# Reading a nanobody interface on HigB

The target was the endoribonuclease HigB from Victivallis: MIESFKQKELEKFFLTGKGKIPQPVHRKRVEKILDLLDAATVPENMNFPGSGFHKLQPPTADRYAVSVSGNWRICFIFRNGNADQVEYIDYH

The starting binder was this nanobody: EVQLVESGGGLVQPGGSLRLSCAASGRTDGRNPMGWYRQAPGKGRELVAGIFPVFGDTGYADSVKGRFTISRDNAKNTLYLQMNSLRPEDTAVYYCAFERYDYSGGYYGNYIYWGQGTLVTVSS

Structure prediction before any mutation:
Amino acid sequence: MIESFKQKELEKFFLTGKGKIPQPVHRKRVEKILDLLDAATVPENMNFPGSGFHKLQPPTADRYAVSVSGNWRICFIFRNGNADQVEYIDYH
Amino acid sequence: EVQLVESGGGLVQPGGSLRLSCAASGRTDGRNPMGWYRQAPGKGRELVAGIFPVFGDTGYADSVKGRFTISRDNAKNTLYLQMNSLRPEDTAVYYCAFERYDYSGGYYGNYIYWGQGTLVTVSS
Repeated sequence: MIESFKQKELEKFFLTGKGKIPQPVHRKRVEKILDLLDAATVPENMNFPGSGFHKLQPPTADRYAVSVSGNWRICFIFRNGNADQVEYIDYH
Repeated sequence: EVQLVESGGGLVQPGGSLRLSCAASGRTDGRNPMGWYRQAPGKGRELVAGIFPVFGDTGYADSVKGRFTISRDNAKNTLYLQMNSLRPEDTAVYYCAFERYDYSGGYYGNYIYWGQGTLVTVSS
């Protein structure tokens, strides 16, 4: 279950479907990824085809990233069956 | 490697239509994200439409939603952009883009491969 977001517009988008996200082309894909994350019980549930799922450094932070498209990622902390500090960001 | 060849650009009057094609060849598996970007003179490259086969979704920039339709013919490995109700503001070079998770320069990452572009001019 997603317990927190780093970004208020991303939270609004997840809860209502109406928040702005930086790349409108990604709306449906971001929705699908967040739905998977909310249903996830272990971080490995986010290792879908083409996701680029990986753990970020340092490993003790339990931070993970998946690719949306281009340089855009969804990053999150995953602990005790919950996702925290979810953010949608552009990696340059 | 992946090669992308765009075609179908041209000169069209406002309100007209064009269909862009992008033939993809090389290492493709039909699950890679693809899209259309455009770049007007003196401006940055803008993502206008995307197709994401893993979840089967498509998306559009607000400026083109309802007017443009992205589609893919998997048998021909060809991406299309149907552009209707064209406006002078749609004048740009249109680029096909293909995404793949690859190893390059010592790093794994999601890389974008580009075509050479096709010019669309919307003018009276």

Residues are numbered sequentially along each chain, not by an antibody scheme. Every structure and binding effect here came from modeling, and none was checked by experiment.

Let's begin with the site. HigB offered a helical face from Pro24 to Leu36, a glycine-rich loop from Phe48 to His54, and a strand and turn around Ser69 and Gly70. The nanobody's CDR2 lay against the helical face and the start of the loop, while CDR3 reached the loop's middle and the turn. Each mutant changed only the nanobody and was built on, and compared with, the best design so far.

## The glycine-rich loop

The first mutant combined Arg31→Val in CDR1 with Tyr108→Phe in CDR3, and computed binding went up. Arg31 had only grazed the target's Pro49, whereas valine settled against Pro49 and Gly50. Tyr108 had lacked a steady partner, but phenylalanine lay on the target's Gly52, His54 and Arg73. Elsewhere, binder Tyr101 gained a hydrogen bond to the Gly50 backbone, and Asp57 a salt bridge to the target's Lys32. Nonpolar groups may suit this exposed loop, though neither mutation was tested alone. Both were carried forward.

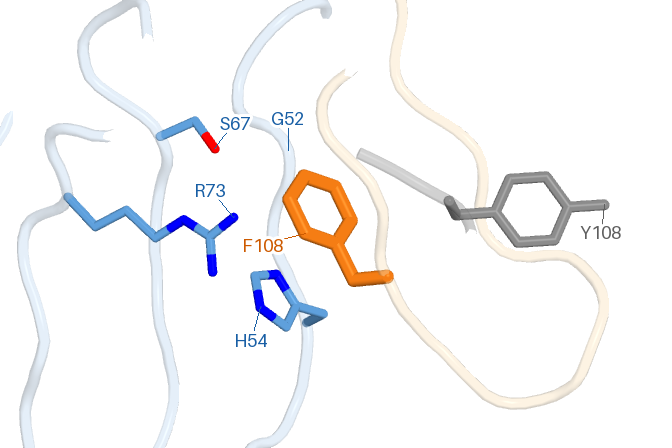
Tyr108→Phe beside target Gly52, His54, Ser67 and Arg73, with the old side chain gray, the new one orange and target residues blue. Each close-up shows one of several predicted models, with close polar atoms joined by dashes; the discussion ignores those that don't recur across predictions.

Next came Gly59→Asp in CDR2 with Tyr101→Phe in CDR3, and the mutant was far less likely to bind, by the model. It had no reliable pose. Gly59 had just brushed the target's Val25, while Tyr101 had rested on Gly50, Gly52 and Ser67. Removing its hydroxyl could have cost the Gly50 hydrogen bond, and aspartate might have crowded position 59.

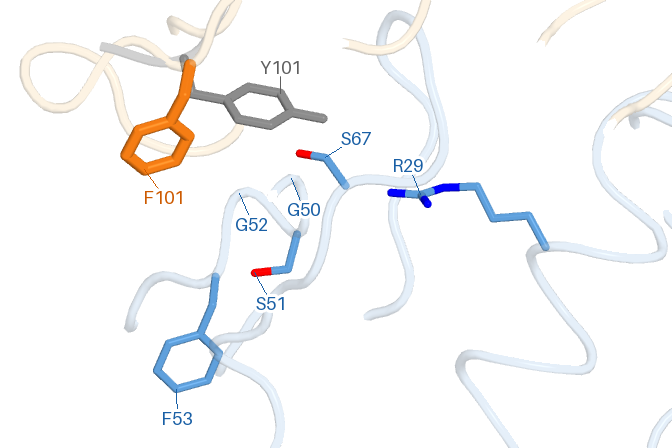
Tyr101→Phe, laid onto the earlier pose, near target Gly50, Gly52 and Ser67.

## The helical face and the turn

Phe55→Tyr in CDR2, paired with Asn110→Gln in CDR3, had a strongly negative predicted effect. Phe55 had nestled against the target's Lys32, Leu36 and Phe48, and Asn110 had hydrogen-bonded to the Gly70 backbone. The model could not place the mutant with confidence. A hydroxyl in that greasy patch, or an amide extended too far, might explain why.

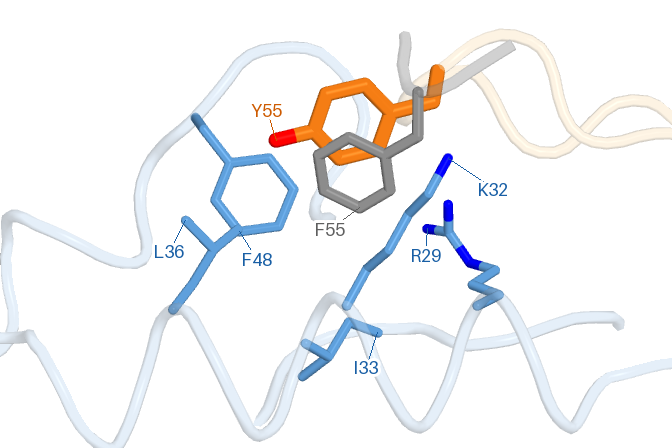
Phe55→Tyr among target Lys32, Ile33, Leu36 and Phe48.

With Phe55→Ala and, in CDR3, Glu99→Tyr, computed binding fell sharply. No dependable pose emerged. Alanine would leave the Phe48 patch largely uncovered, and a bulky ring would replace a glutamate that had leaned on the target's Ser69 and hydrogen-bonded to the Gly70 backbone.

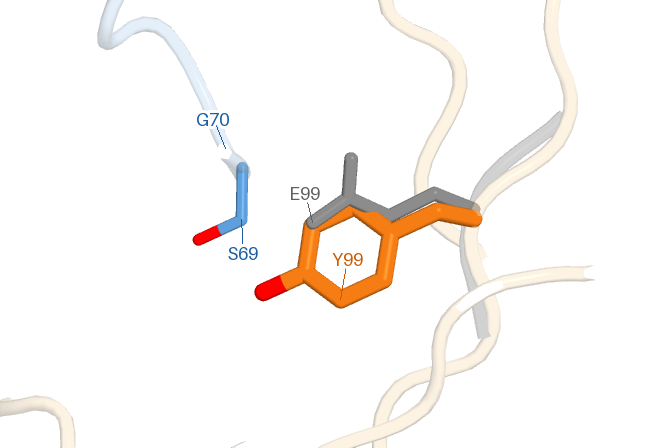
Glu99→Tyr, overlaid on the earlier pose, beside target Ser69 and Gly70.

The mutant carrying Phe55→Glu and CDR3's Tyr103→Asn badly underperformed in silico. Its placement was uncertain, so we can only infer the cause. Glutamate would bring charge to a largely nonpolar patch despite the nearby target Lys32. Asparagine would remove a tyrosine that had covered the target's Gly52 and hydrogen-bonded to the Phe53 backbone.

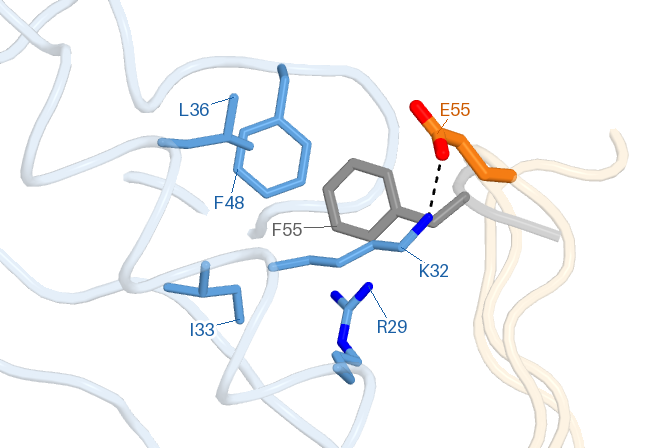
Phe55→Glu near target Arg29, Lys32, Leu36 and Phe48.

Phe52→Asn in CDR2, together with Phe108→Leu, made binding much less likely, by the model. Binder Phe52 had pressed against the target's Arg29, and Phe108 against Gly52, His54 and Arg73. No convincing pose remained. Flat rings pack well on arginine and exposed backbone, and this mutant gave up both rings at once.

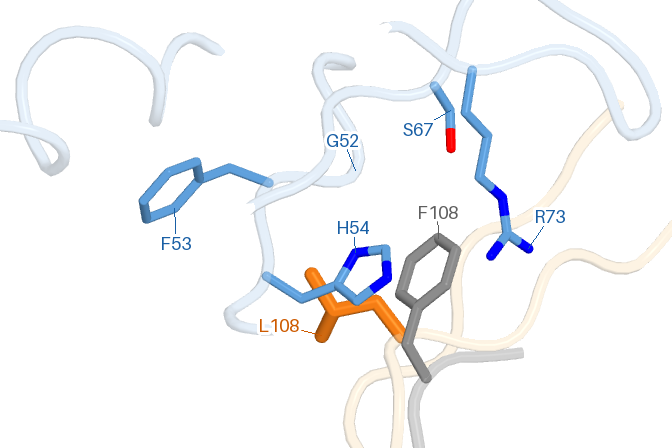
Phe108→Leu, superimposed on the earlier pose, near target Gly52, His54 and Arg73.

Glu99→Lys came alone, and its predicted effect was severely negative. The model found no trustworthy pose. Glutamate can accept a hydrogen bond from the target's Gly70 backbone, which lysine's side chain cannot, and the new positive charge faced a site already rich in basic residues. Here the loss belonged to position 99 itself.

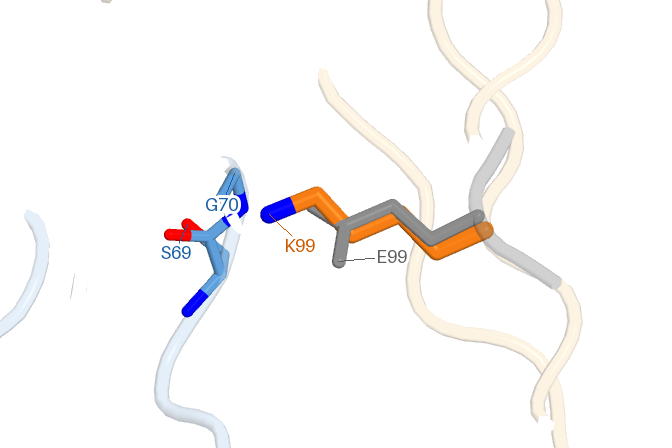
Glu99→Lys, laid onto the earlier pose, by target Ser69 and Gly70.

## CDR2 and the patch around Phe48

Another single mutation, Thr58→Gln in CDR2, outperformed the best design so far in silico. Threonine and glutamine alike made only glancing contact with the target's Lys28, so the contacts did not explain the gain. Gln58 was kept.

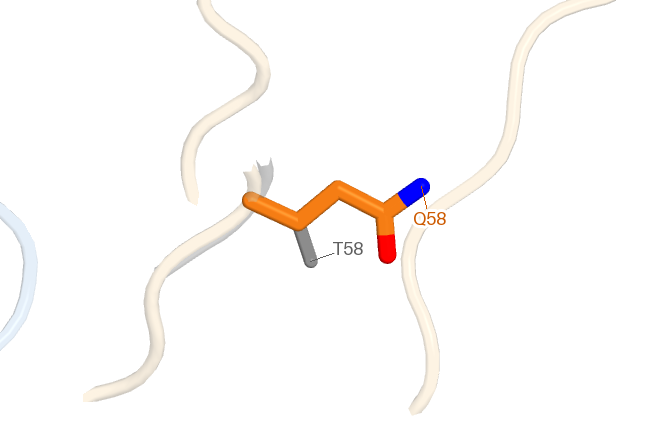
Thr58→Gln, with no target residue close enough to be drawn.

When Val31→Tyr was combined with Val54→Ala in CDR2, computed binding dropped steeply. Tyr31 still touched the target's Pro49, but position 54 traded Pro49 for Phe48. Binder Tyr101 lost its hydrogen bond to Gly50, and binder Pro33 came away from Ser69. Enlarging one side chain while shrinking the other may have shifted the fit along the loop.

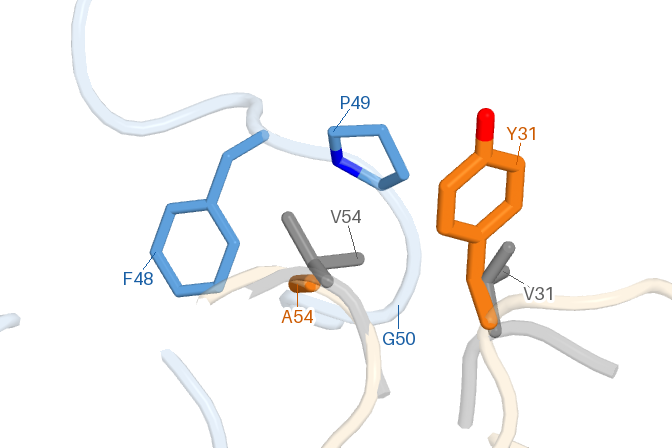
Val31→Tyr and Val54→Ala around target Phe48, Pro49 and Gly50.

Val31→Ile with Gly59→Thr was far less likely to bind, by the model. No pose could be trusted. Isoleucine added just one carbon to the valine that had sat on the target's Pro49, while threonine put a branched side chain near Val25. I would suspect the lost glycine, but the pair could not settle that.

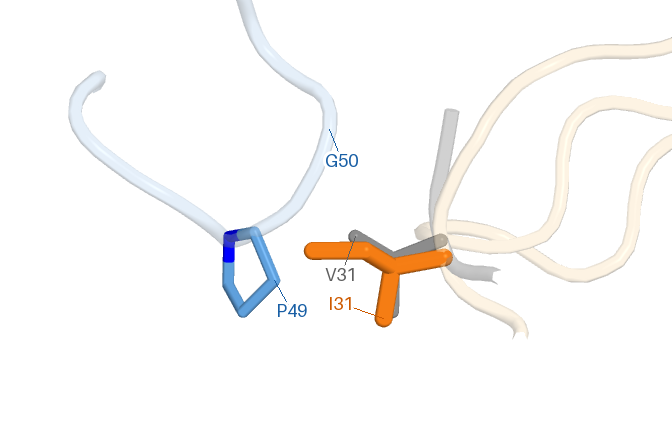
Val31→Ile, overlaid on the earlier pose, next to target Pro49 and Gly50.

For the neighboring mutations Val54→Phe and Phe55→Leu, the predicted effect was positive. Valine had reached only the target's Pro49, whereas Phe54 covered Phe48 as well. Leu55 kept Lys32 and Phe48, exchanged Leu36 for Ile33, and made a hydrogen bond from its backbone to the target's Arg29. Moving the ring one position along perhaps let leucine fit the helix more closely. The pair joined the best design so far.

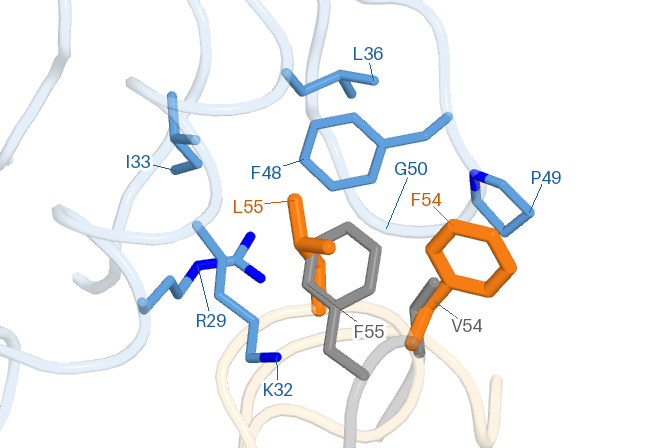
Val54→Phe and Phe55→Leu against target Arg29, Lys32, Ile33, Phe48 and Pro49.

## The CDR3 contacts and their CDR2 counterparts

Tyr101→His, on its own, lowered computed binding. Tyrosine had spanned the target's Gly50, Gly52 and Ser67 and hydrogen-bonded to the Gly50 backbone. Histidine touched only Gly52 and bonded to that backbone instead. The smaller ring seemed too short to do the whole job.

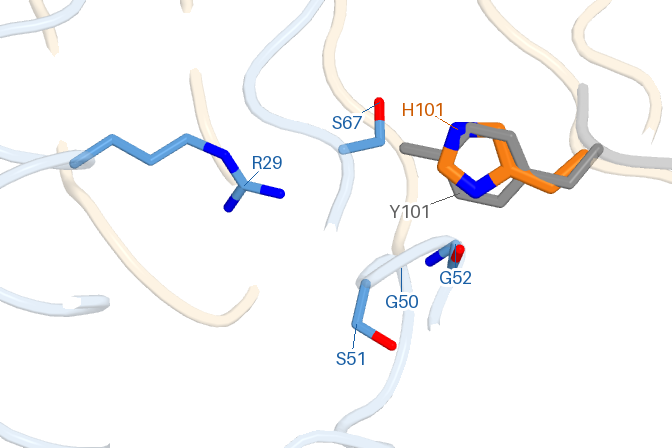
Tyr101→His near target Gly50, Gly52 and Ser67.

Tyr101→Phe, this time with Phe108→Val, underperformed in silico. Phe101 kept tyrosine's packing and added the target's Ser51, but lost the Gly50 hydrogen bond. Val108 made no lasting contact where phenylalanine had covered the target's Gly52 and His54. Either loss could have mattered. Since a pose survived here, Phe101 alone probably did not account for the earlier collapse alongside Asp59.

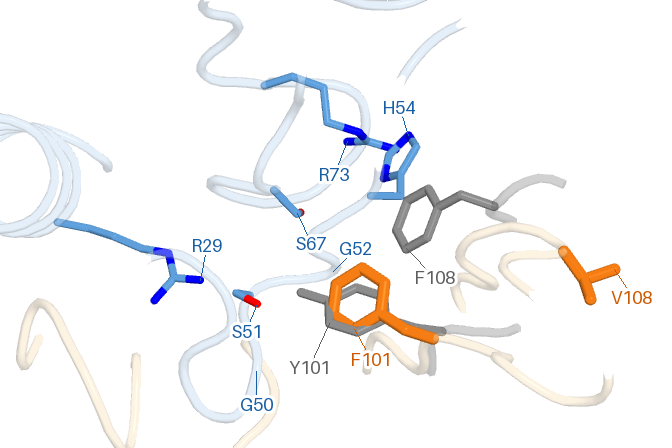
Tyr101→Phe and Phe108→Val beside target Gly50, Ser51, Gly52, His54 and Ser67.

Gly59→Arg plus Glu99→Pro sent computed binding far down. The complex could not be modeled reliably. Proline would remove the carboxylate facing the target's Gly70 and constrain the base of CDR3, while arginine would add bulk and charge near the target's Val25.

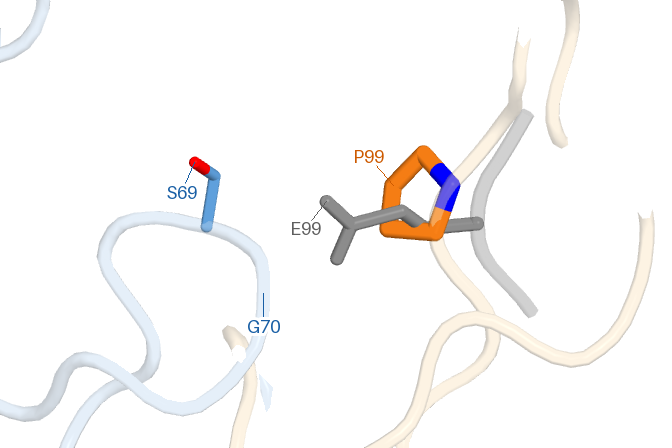
Glu99→Pro, superimposed on the earlier pose, by target Ser69 and Gly70.

The predicted effect of Phe52→Ile with Gly59→Lys was heavily negative. Binder Phe52 had by then been lying across the target's Val25, His26 and Arg29, and the mutant had no credible pose. Isoleucine may have lacked the necessary breadth, although losing Gly59 again clouded the interpretation.

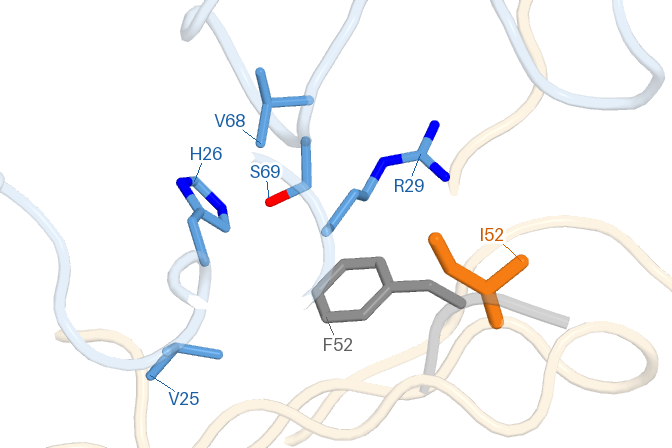
Phe52→Ile, laid onto the earlier pose, near target Val25, His26 and Arg29.

Leu55→Phe, a reversion, came with Phe108→Leu, and the mutant underperformed by a wide margin in silico. Phe55 held the target's Lys32 and Phe48 but lost Ile33 and the backbone bond to Arg29, which bonded to other CDR2 residues instead. Leu108 kept the target's Gly52 and His54, yet binder Tyr103 lost its hydrogen bond to Phe53. Adjacent rings at 54 and 55 may have crowded each other, or leucine may have supported CDR3 less well.

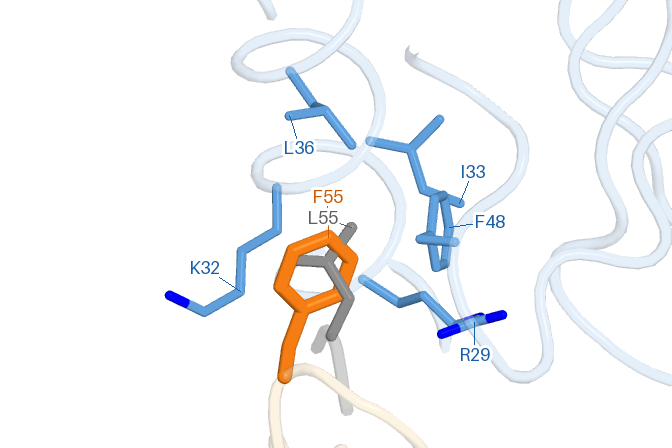
Leu55→Phe among target Arg29, Lys32, Ile33 and Phe48.

Gly59→Pro with Asn110→Thr left the nanobody much less likely to bind, by the model. Its pose was unresolved. Threonine might not reach the target's Gly70 backbone as asparagine had, and proline could distort the binder's strand near the target's Val25.

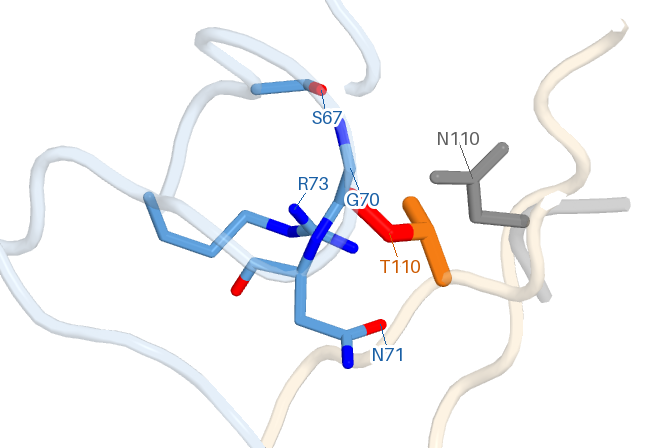
Asn110→Thr near target Ser67, Gly70, Asn71 and Arg73.

## What HigB wants from a binder

The best design overall carried Arg31→Val, Val54→Phe, Phe55→Leu, Thr58→Gln and Tyr108→Phe. It far outperformed the starting nanobody in silico, with a confidently modeled interface.

Its sequence was: EVQLVESGGGLVQPGGSLRLSCAASGRTDGVNPMGWYRQAPGKGRELVAGIFPFLGDQGYADSVKGRFTISRDNAKNTLYLQMNSLRPEDTAVYYCAFERYDYSGGYFGNYIYWGQGTLVTVSS

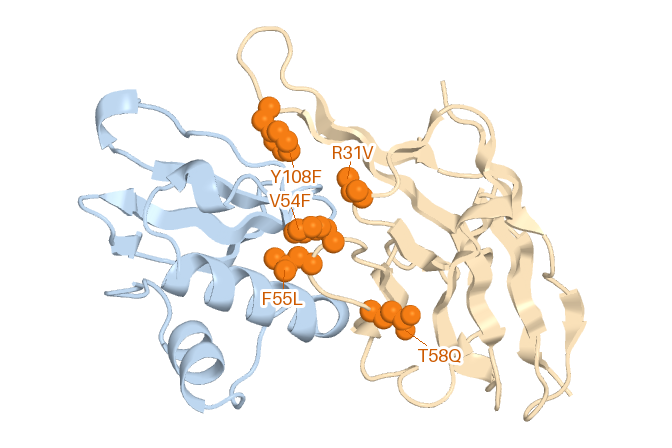
The final complex, with HigB pale blue, the nanobody pale orange and side chains that differ from the start as orange spheres.

So what did the predictions favor? Against the helical face and Phe48–Pro49 patch, they favored nonpolar binder side chains: compact Val31, aromatic Phe52, and Phe54 paired with Leu55. Framework Leu47 and Asp62 also touched the helix but were never varied. Over the glycine-rich loop, they favored broad rings, with Tyr101 and Tyr103 hydrogen-bonding to the target's backbone and Phe108 covering His54. At the turn, they favored Glu99 and Asn110 as polar partners for the Gly70 backbone. Gln58 helped for no visible reason.

The clearest mutations to avoid, by the model, were lysine at 99 and histidine at 101, each tested alone. Paired mutations also argued against polar or tiny residues at 55, losing the rings at 52, 103 or 108, and changing Asn110. Every mutant that replaced Gly59 lost its pose, always alongside another mutation, so keeping that glycine was the cautious reading of the predictions.